# A nanobody against a Nudix hydrolase domain

The target was a Nudix hydrolase domain-containing protein from Katanobacteria, and the sequence used may represent just one domain of it. The binding site was a largely hydrophobic stretch of β-strands bordered by loops and helices, with several charged side chains nearby.

Target sequence: MVRKSPTLAVRAVISRRSYKVLLLQRTNSRTHGPGLWEVPGGMIQSGEPIVVALKREIKEETGLIIYPRSAEPLTFVSPASSEDRLVELIFRCKRVRGEKVKLSPEHQAFRWVKVEAALDLKLTPTARELMEFLLE

Starting nanobody (VHH), 118 residues: QVQLVETGGGLVQPGGSLKLSCAASGSLSSFFMMGWYRQAPGKQRELVATMVSGFPPTSEDSVKGRFTISRDNAKNTVYLQMNSLKPEDTAVYYCNALSLFIRGKNYWGQGTQVTVSS

The predicted pose of the binder on its target:
């Protein structure tokens, strides 16, 4: 059979002054990574352009509105264990509208945290790799 | 190391066309995501068009129908065909690529100037 495209997710490094980035804590009831901290984002829907998915996921999870045209690709992260790989595309987002983070039911807490301090949280593997990347 | 080199910029009259090329050097081309960005004087760099392996290419609304991103894998080159150029398209155009071979490695070219003026 023809090899299928990887499954794609998008995540946004959303920065505010003083080098803080937004992290969200997964609820304790989650099957995977309960209580772990992650970068906002999620799966791309079928037929959905990547930057549209980025804007949608950030709005759904945080209530914030990003300007996806000014989002720049930063890196990607791919779990090592799957033959049908999940690829998580990571964007840096500098322009954000909205005063307060409004969580969806998928997350129980949020923090604006300096990258160095983020390493003291219980991070998802993707978030840990990303925070380490940002400190290089 | 992979280097990206943009060519094809220049001075063109409104309504004209240009085709930008972005050649990768020093590696086999297996890029997962490619894009063209532009930066006008005093403005933030912004996405113009993007292409991800296995997905249709996309263009931003301001250039939709006028600019088309494409690639030639045999030549390891990404293109931006620009038609119906307007003075507001004047900017430095940058090629960007995210490599499949080197996890997380993000490459930017040096840019090529496009000036649309009478």
């Amino acid at each position: 059979m023809v090899r299928k495209s990887p499954t794609l997710a998008v995540r946004a490094v959303i920065s505010r002054r003083s080098y803080k980035v937004l992290l969200l804590q997964r609820t304790n009831s989650r099957t995977h990574g309960p209580g772990l901290w992650e970068v906002p984002g999620g799966m791309i829907q079928s037929g959905e352009p990547i930057v549209v998915a980025l804007k949608r996921e950030i709005k759904e999870e945080t209530g914030l509105i990003i300007y996806p045209r000014s989002a720049e690709p930063l890196t990607f992260v791919s779990p090592a264990s799957s033959e049908d790989r999940l690829v998580e595309l990571i964007f840096r987002c500098k322009r954000v509208r909205g005063e307060k983070v409004k969580l969806s039911p998928e997350h129980q807490a949020f923090r604006w945290v300096k990258v160095e301090a983020a390493l003291d949280l219980k991070l998802t593997p993707t978030a840990r790799e990303l925070m380490e990347f940002l400190l290089e | 190391q992979v280097q990206l080199v943009e060519t094809g910029g220049g001075l063109v009259q409104p309504g004209g066309s240009l085709k930008l090329s972005c050649a990768a050097s020093g590696s086999l081309s297996s890029f997962f995501m490619m894009g063209w960005y532009r930066q006008a004087p005093g403005k933030q760099r912004e996405l113009v068009a993007t292409m991800v392996s296995g997905f249709p290419p996309t263009s931003e609304d301001s250039v939709k129908g006028r600019f088309t991103i494409s690639r030639d894998n045999a030549k390891n080159t990404v293109y931006l065909q620009m038609n119906s150029l307007k003075p507001e398209d004047t900017a430095v155009y940058y090629c960007n690529a995210l490599s499949l071979f080197i996890r997380g490695k993000n490459y930017w070219g040096q840019g090529t100037q496009v000036t649309v003026s009478s």

Residues are numbered sequentially along each chain, not by an antibody scheme. All structures and effects on binding were computed, not measured, and reflect how a predictive model judged the interface. Each candidate was made from the working design, the best up to that point, and compared with it.

## CDR1 and CDR2 contacts

F32L+F55Y was predicted to improve binding. In CDR1, F32 had touched target P6, L8, V87 and L89, and the smaller leucine kept only V87 and L89. In CDR2, F55 had rested on target S5 and L8, whereas tyrosine lay against L8, I44 and I50. Seating the ring among these aliphatic side chains may have helped, although the two mutations were not separated. This candidate became the working design.

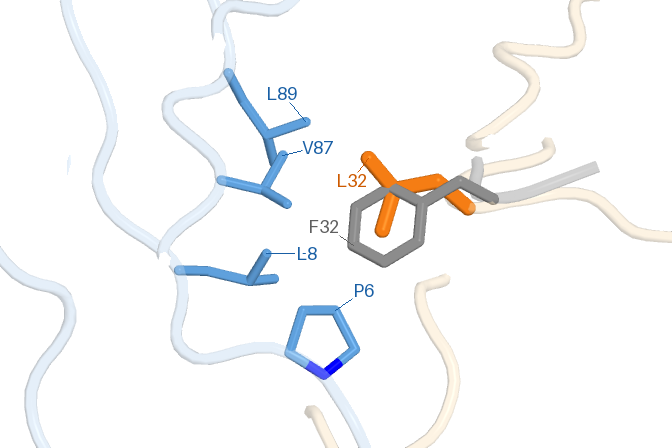
F32L beside target P6, L8, V87 and L89, with the old side chain in gray, the new one in orange and target residues in blue. Only one of the repeated predictions is pictured each time, with dashes for its possible hydrogen bonds; the text follows the consensus of the predictions, so the two can differ.

With Y55H+T58I, both in CDR2, the modelled interface was about as good as before. The smaller histidine ring held target L8 but lost I44 and I50, while position 58 moved from target V51 to P49. Either both mutations were mild or they offset each other, and neither was kept.

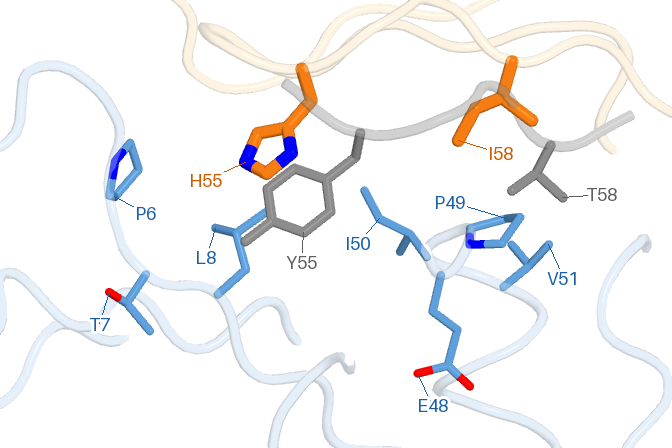
Y55H+T58I near target L8, P49, I50 and V51.

P56G, in the same loop, made little difference to predicted binding. Proline had lain along target G47, E48 and P49, and glycine made no lasting contact. New contacts, from binder Y55 to target P6 and binder E60 to target P49, may have compensated. Proline stayed.

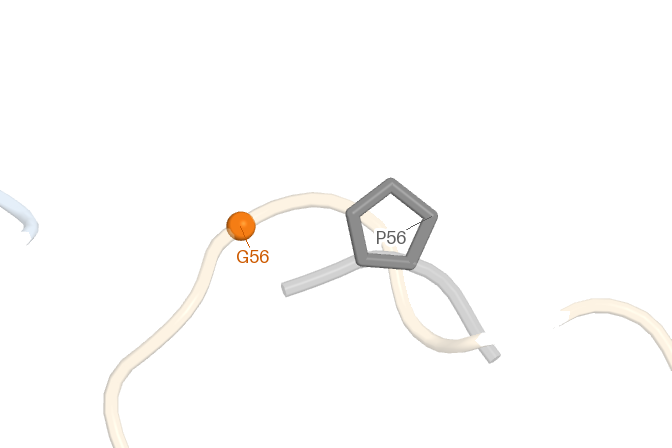
P56G, with the old binder laid onto the new pose and no target residue near enough to draw.

The calculation was similarly indifferent to T58V+N106G, which was set aside. Valine touched target P49 in place of V51, and binder V52 reached target L8. In CDR3, N106 had hydrogen-bonded to the backbone of target P73, and glycine instead formed a backbone-to-backbone bond with L74. The asparagine side chain therefore appeared replaceable.

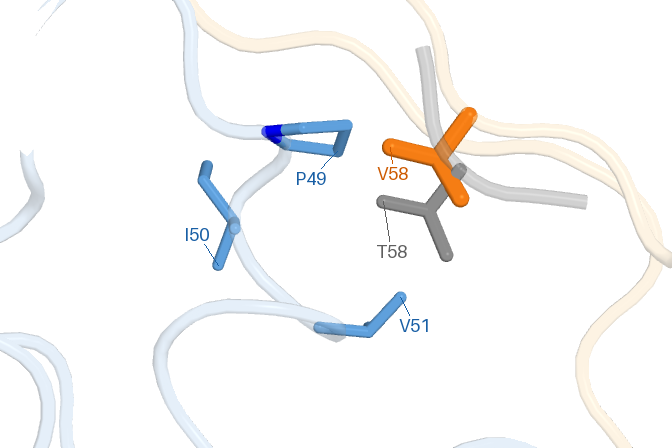
T58V beside target P49, I50 and V51.

## CDR3 near target T75 and F76

L100M+R103G was predicted to diminish binding and was dropped. Position 100 only grazed target F76, whether leucine or methionine. Binder R103, however, had leaned on F76 and formed a salt bridge with target E129, and glycine merely brushed T75 and F133. Losing a side chain that offered both nonpolar length and a complementary charge was the likelier cause, though it was not tested alone.

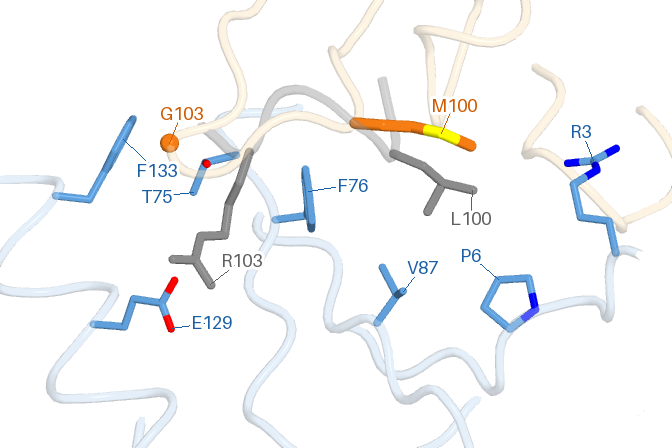
L100M+R103G near target T75, F76, E129 and F133.

G104S left predicted binding essentially unchanged. The glycine backbone had hydrogen-bonded to target T75, while serine had no persistent contact. The contacts did not explain why that loss cost so little, and glycine was retained.

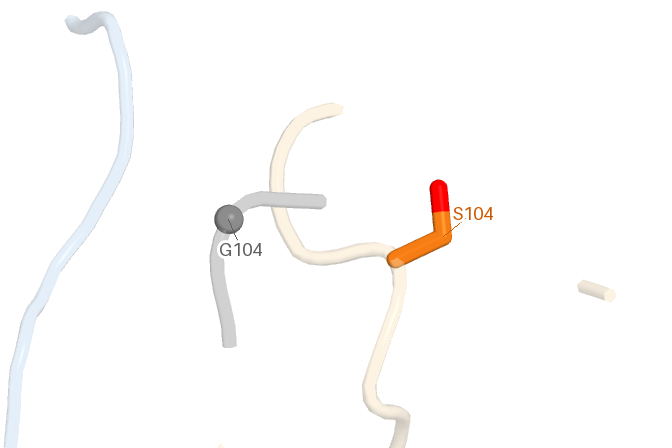
G104S, with the old binder laid onto the new pose and no target residue in drawing range.

## The hydrophobic face from target L8 to F76

L32I+Y55W was neither favored nor disfavored by the calculation. Isoleucine kept target V87 and exchanged L89 for F76. Tryptophan kept target L8 and gave up I44 and I50, but packed against P6 and hydrogen-bonded to its backbone. Binder R103 also reached target F133. This looked like an even trade of contacts, and the working design stood.

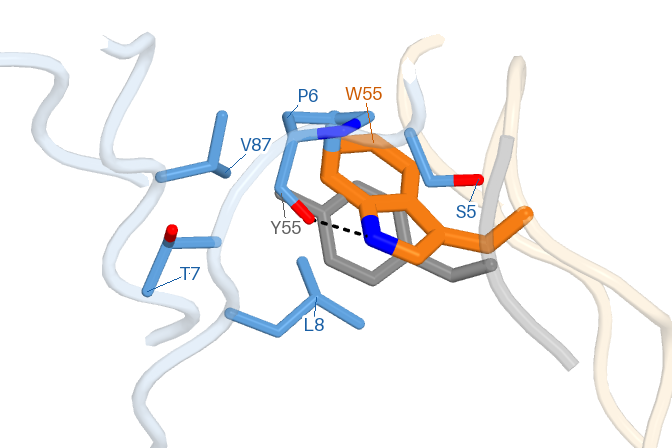
Y55W near target P6, L8 and V87, with the old binder laid onto the new pose.

With Y55D+N106F, the modelled interface deteriorated sharply. The nanobody could no longer be placed with confidence, so no new contacts could be assigned. The pair removed both the ring on target L8, I44 and I50 and the hydrogen bond to target P73, and it was discarded.

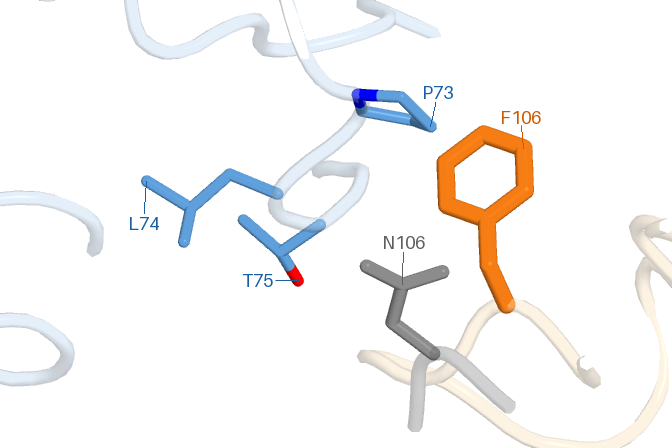
N106F beside target P73, L74 and T75.

Y55D alone was predicted to impair binding severely, again leaving no reliable pose, and was rejected. Aspartate was thus sufficient for a loss of that size, and the effect of N106F remained unknown. A short carboxylate is costly to strip of water and probably could not replace a ring among leucine and isoleucine side chains.

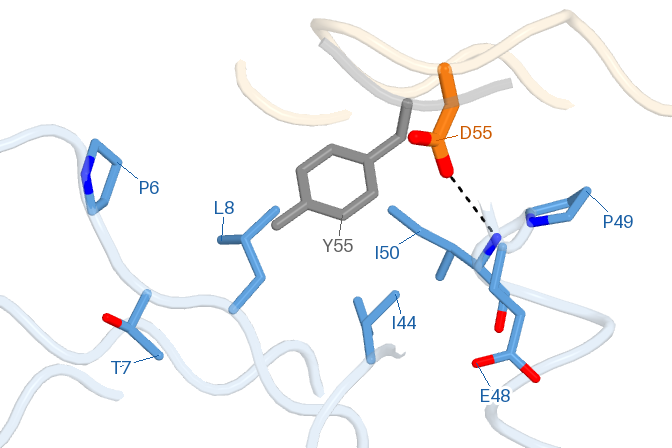
Y55D near target L8, I44, E48 and I50.

The CDR3 pair L98W+N106W was strongly disfavored by the calculation and went no further. L98 had packed against target T75, and N106 had bonded to the backbone of target P73. With two tryptophans the binding mode became uncertain, perhaps because the loop was too bulky to lie against that strand.

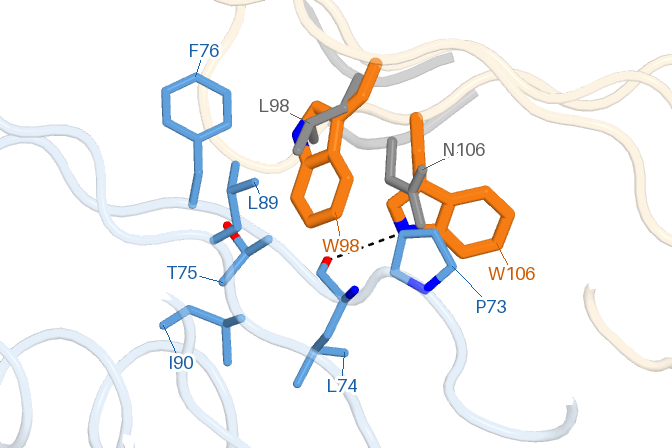
L98W+N106W near target P73, L74, T75 and F76.

L98F by itself was also predicted to diminish binding greatly and was not adopted. The leucine contact with target T75 gave way to a complex with no dependable arrangement. Since both candidates with an aromatic residue at 98 fared this way, the space there probably suited a branched aliphatic group but not a rigid ring.

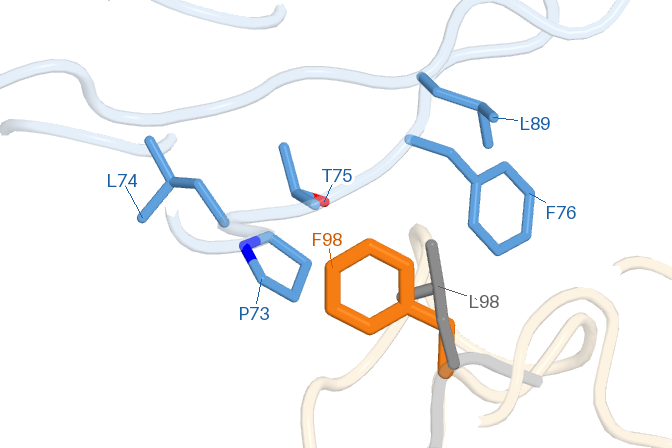
L98F near target T75, F76 and L89.

## Around target V51 and P73

T58P was predicted to boost binding and entered the working design. Threonine had touched target V51, yet proline made no consistent contact in this model. The gains lay elsewhere: binder Q44 met target R95, binder V52 met target L8, and binder R103 met target F133. Proline restricts the backbone, so it may have acted by shaping CDR2. That would fit the lack of benefit in the candidates carrying isoleucine or valine here.

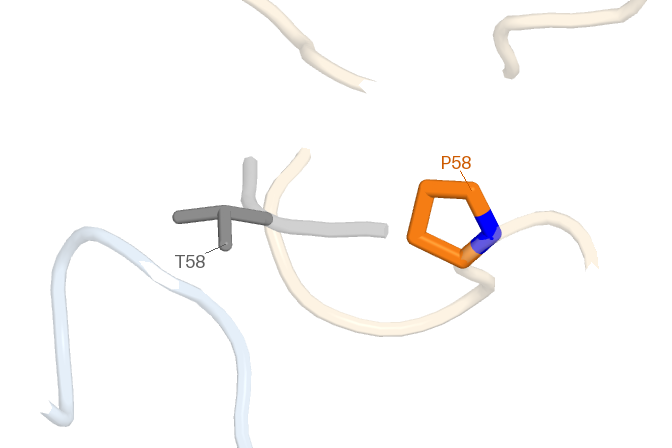
T58P, with the old binder laid onto the new pose and no target residue close enough to show.

The modelled interface improved with M33W+N106M, and both mutations were carried forward. In CDR1, tryptophan packed on target P73 and F91 as methionine had, presumably with a broader surface. At 106, methionine gave up hydrogen bonds to the backbone of target P73 and L74 but still lay against P73. Binder Y37 gained a hydrogen bond to the backbone of target A71, binder V52 shifted from target L8 to I50, and binder Y55 regained target I44. Binder R103 lost target F133 and a salt bridge with E136. Better nonpolar coverage of P73 was a plausible explanation, but neither mutation could be credited alone.

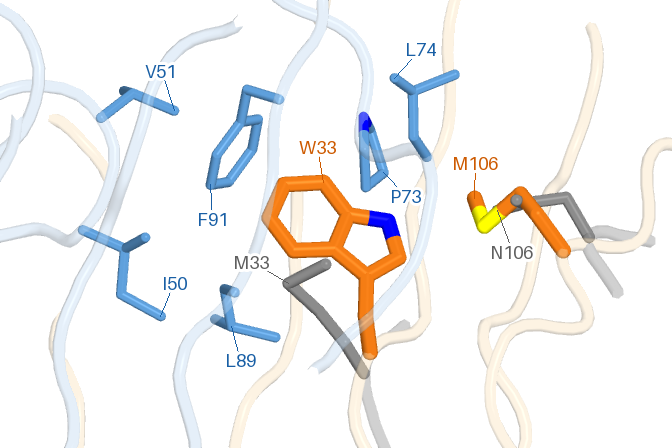
M33W+N106M near target P73, L74, L89 and F91.

## The loop margins and the patch around target I50

M34I+S99A had no appreciable effect on predicted binding and was not kept. Position 34, in CDR1, stayed clear of the target, while position 99, in CDR3, only skimmed target F76 as either residue. Neither had much contact to gain or lose.

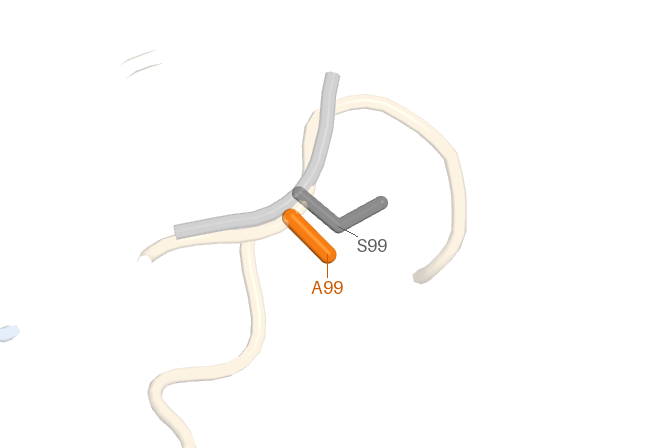
S99A, with no target residue near enough to draw.

M34I+F101Y likewise left the modelled interface much as it was. Neither position 34 nor CDR3 position 101 engaged the target steadily, before or after, and the working design was unchanged.

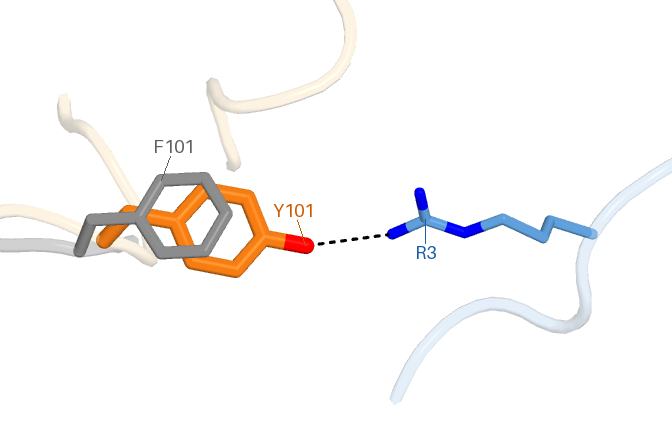
F101Y with target R3.

Y55R was predicted to impair binding and was discarded. Arginine still touched target L8 but lost I44 and I50, and the neighboring binder P56 came away from target G47, E48 and P49. Its long aliphatic stem may explain why it did less harm than aspartate, but this patch seemed to prefer an uncharged ring.

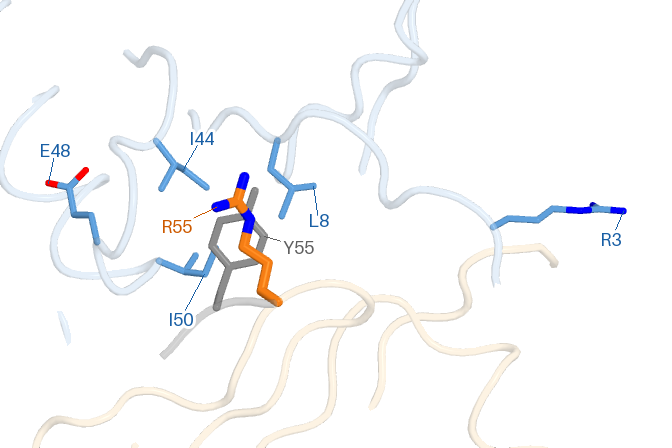
Y55R near target L8, I44, E48 and I50.

On its own, F101Y was neutral in the calculation and was left out. Neither ring made a stable contact with the target, so the added hydroxyl apparently had no partner there.

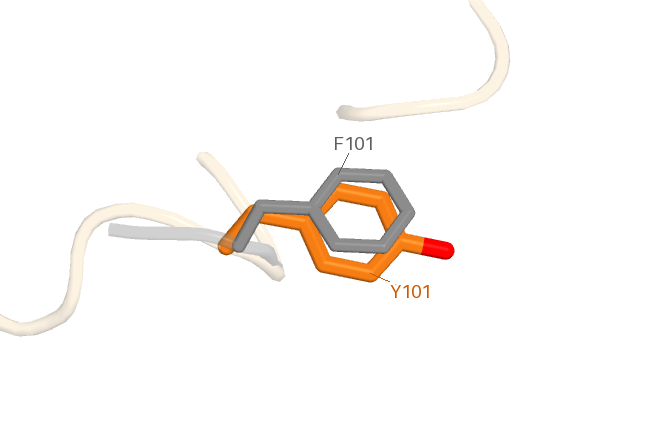
F101Y, with no target residue in drawing range.

V52Y+N96V made the modelled interface deteriorate drastically, leaving no credible pose, and was rejected. In CDR2, V52 had packed on target I50, while N96 in CDR3 had only brushed target P73. Tyrosine may have crowded the space beside I50, or losing asparagine may have disturbed the base of CDR3. The pair could not distinguish these possibilities.

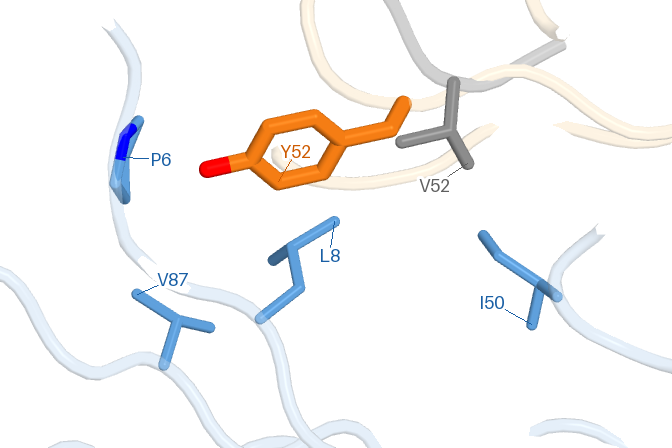
V52Y near target P6, L8, I50 and V87.

## The interface as a whole

The best design carried F32L+M33W+F55Y+T58P+N106M. Its interface was modelled with confidence, and it was predicted to bind far better than the starting nanobody.

Final sequence: QVQLVETGGGLVQPGGSLKLSCAASGSLSSFLWMGWYRQAPGKQRELVATMVSGYPPPSEDSVKGRFTISRDNAKNTVYLQMNSLKPEDTAVYYCNALSLFIRGKMYWGQGTQVTVSS

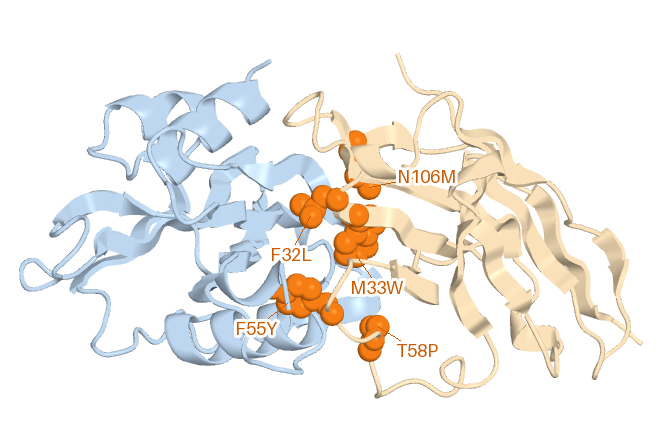
The final complex, with the target in pale blue, the binder in pale orange and side chains that differ from the start as orange spheres.

The predictions favored an uncharged aromatic ring at binder position 55, with tyrosine spanning target L8, I44 and I50. Beside it, binder V52 packed on target I50 and binder P56 lay along target G47 to P49. Proline was preferred at 58, and in the final model it touched target V51. Over target P73, the favored combination was tryptophan at 33, which also reached F91, and methionine at 106.

In CDR3, the predictions favored keeping leucine at 98 against target T75 and F76, and probably arginine at 103, which rested on F76 and paired with E129. Framework contacts, never varied, completed the interface: binder Y37 and W108 packed on target E72, binder R45 formed a salt bridge with it, and binder L47 bonded to target R69 through the backbone.

Binder positions 34, 99 and 101 tolerated conservative mutations without predicted gain. The calculations argued against charge at 55, especially aspartate, and against aromatic bulk at 98. They also disfavored L100M+R103G and V52Y+N96V, though only as pairs.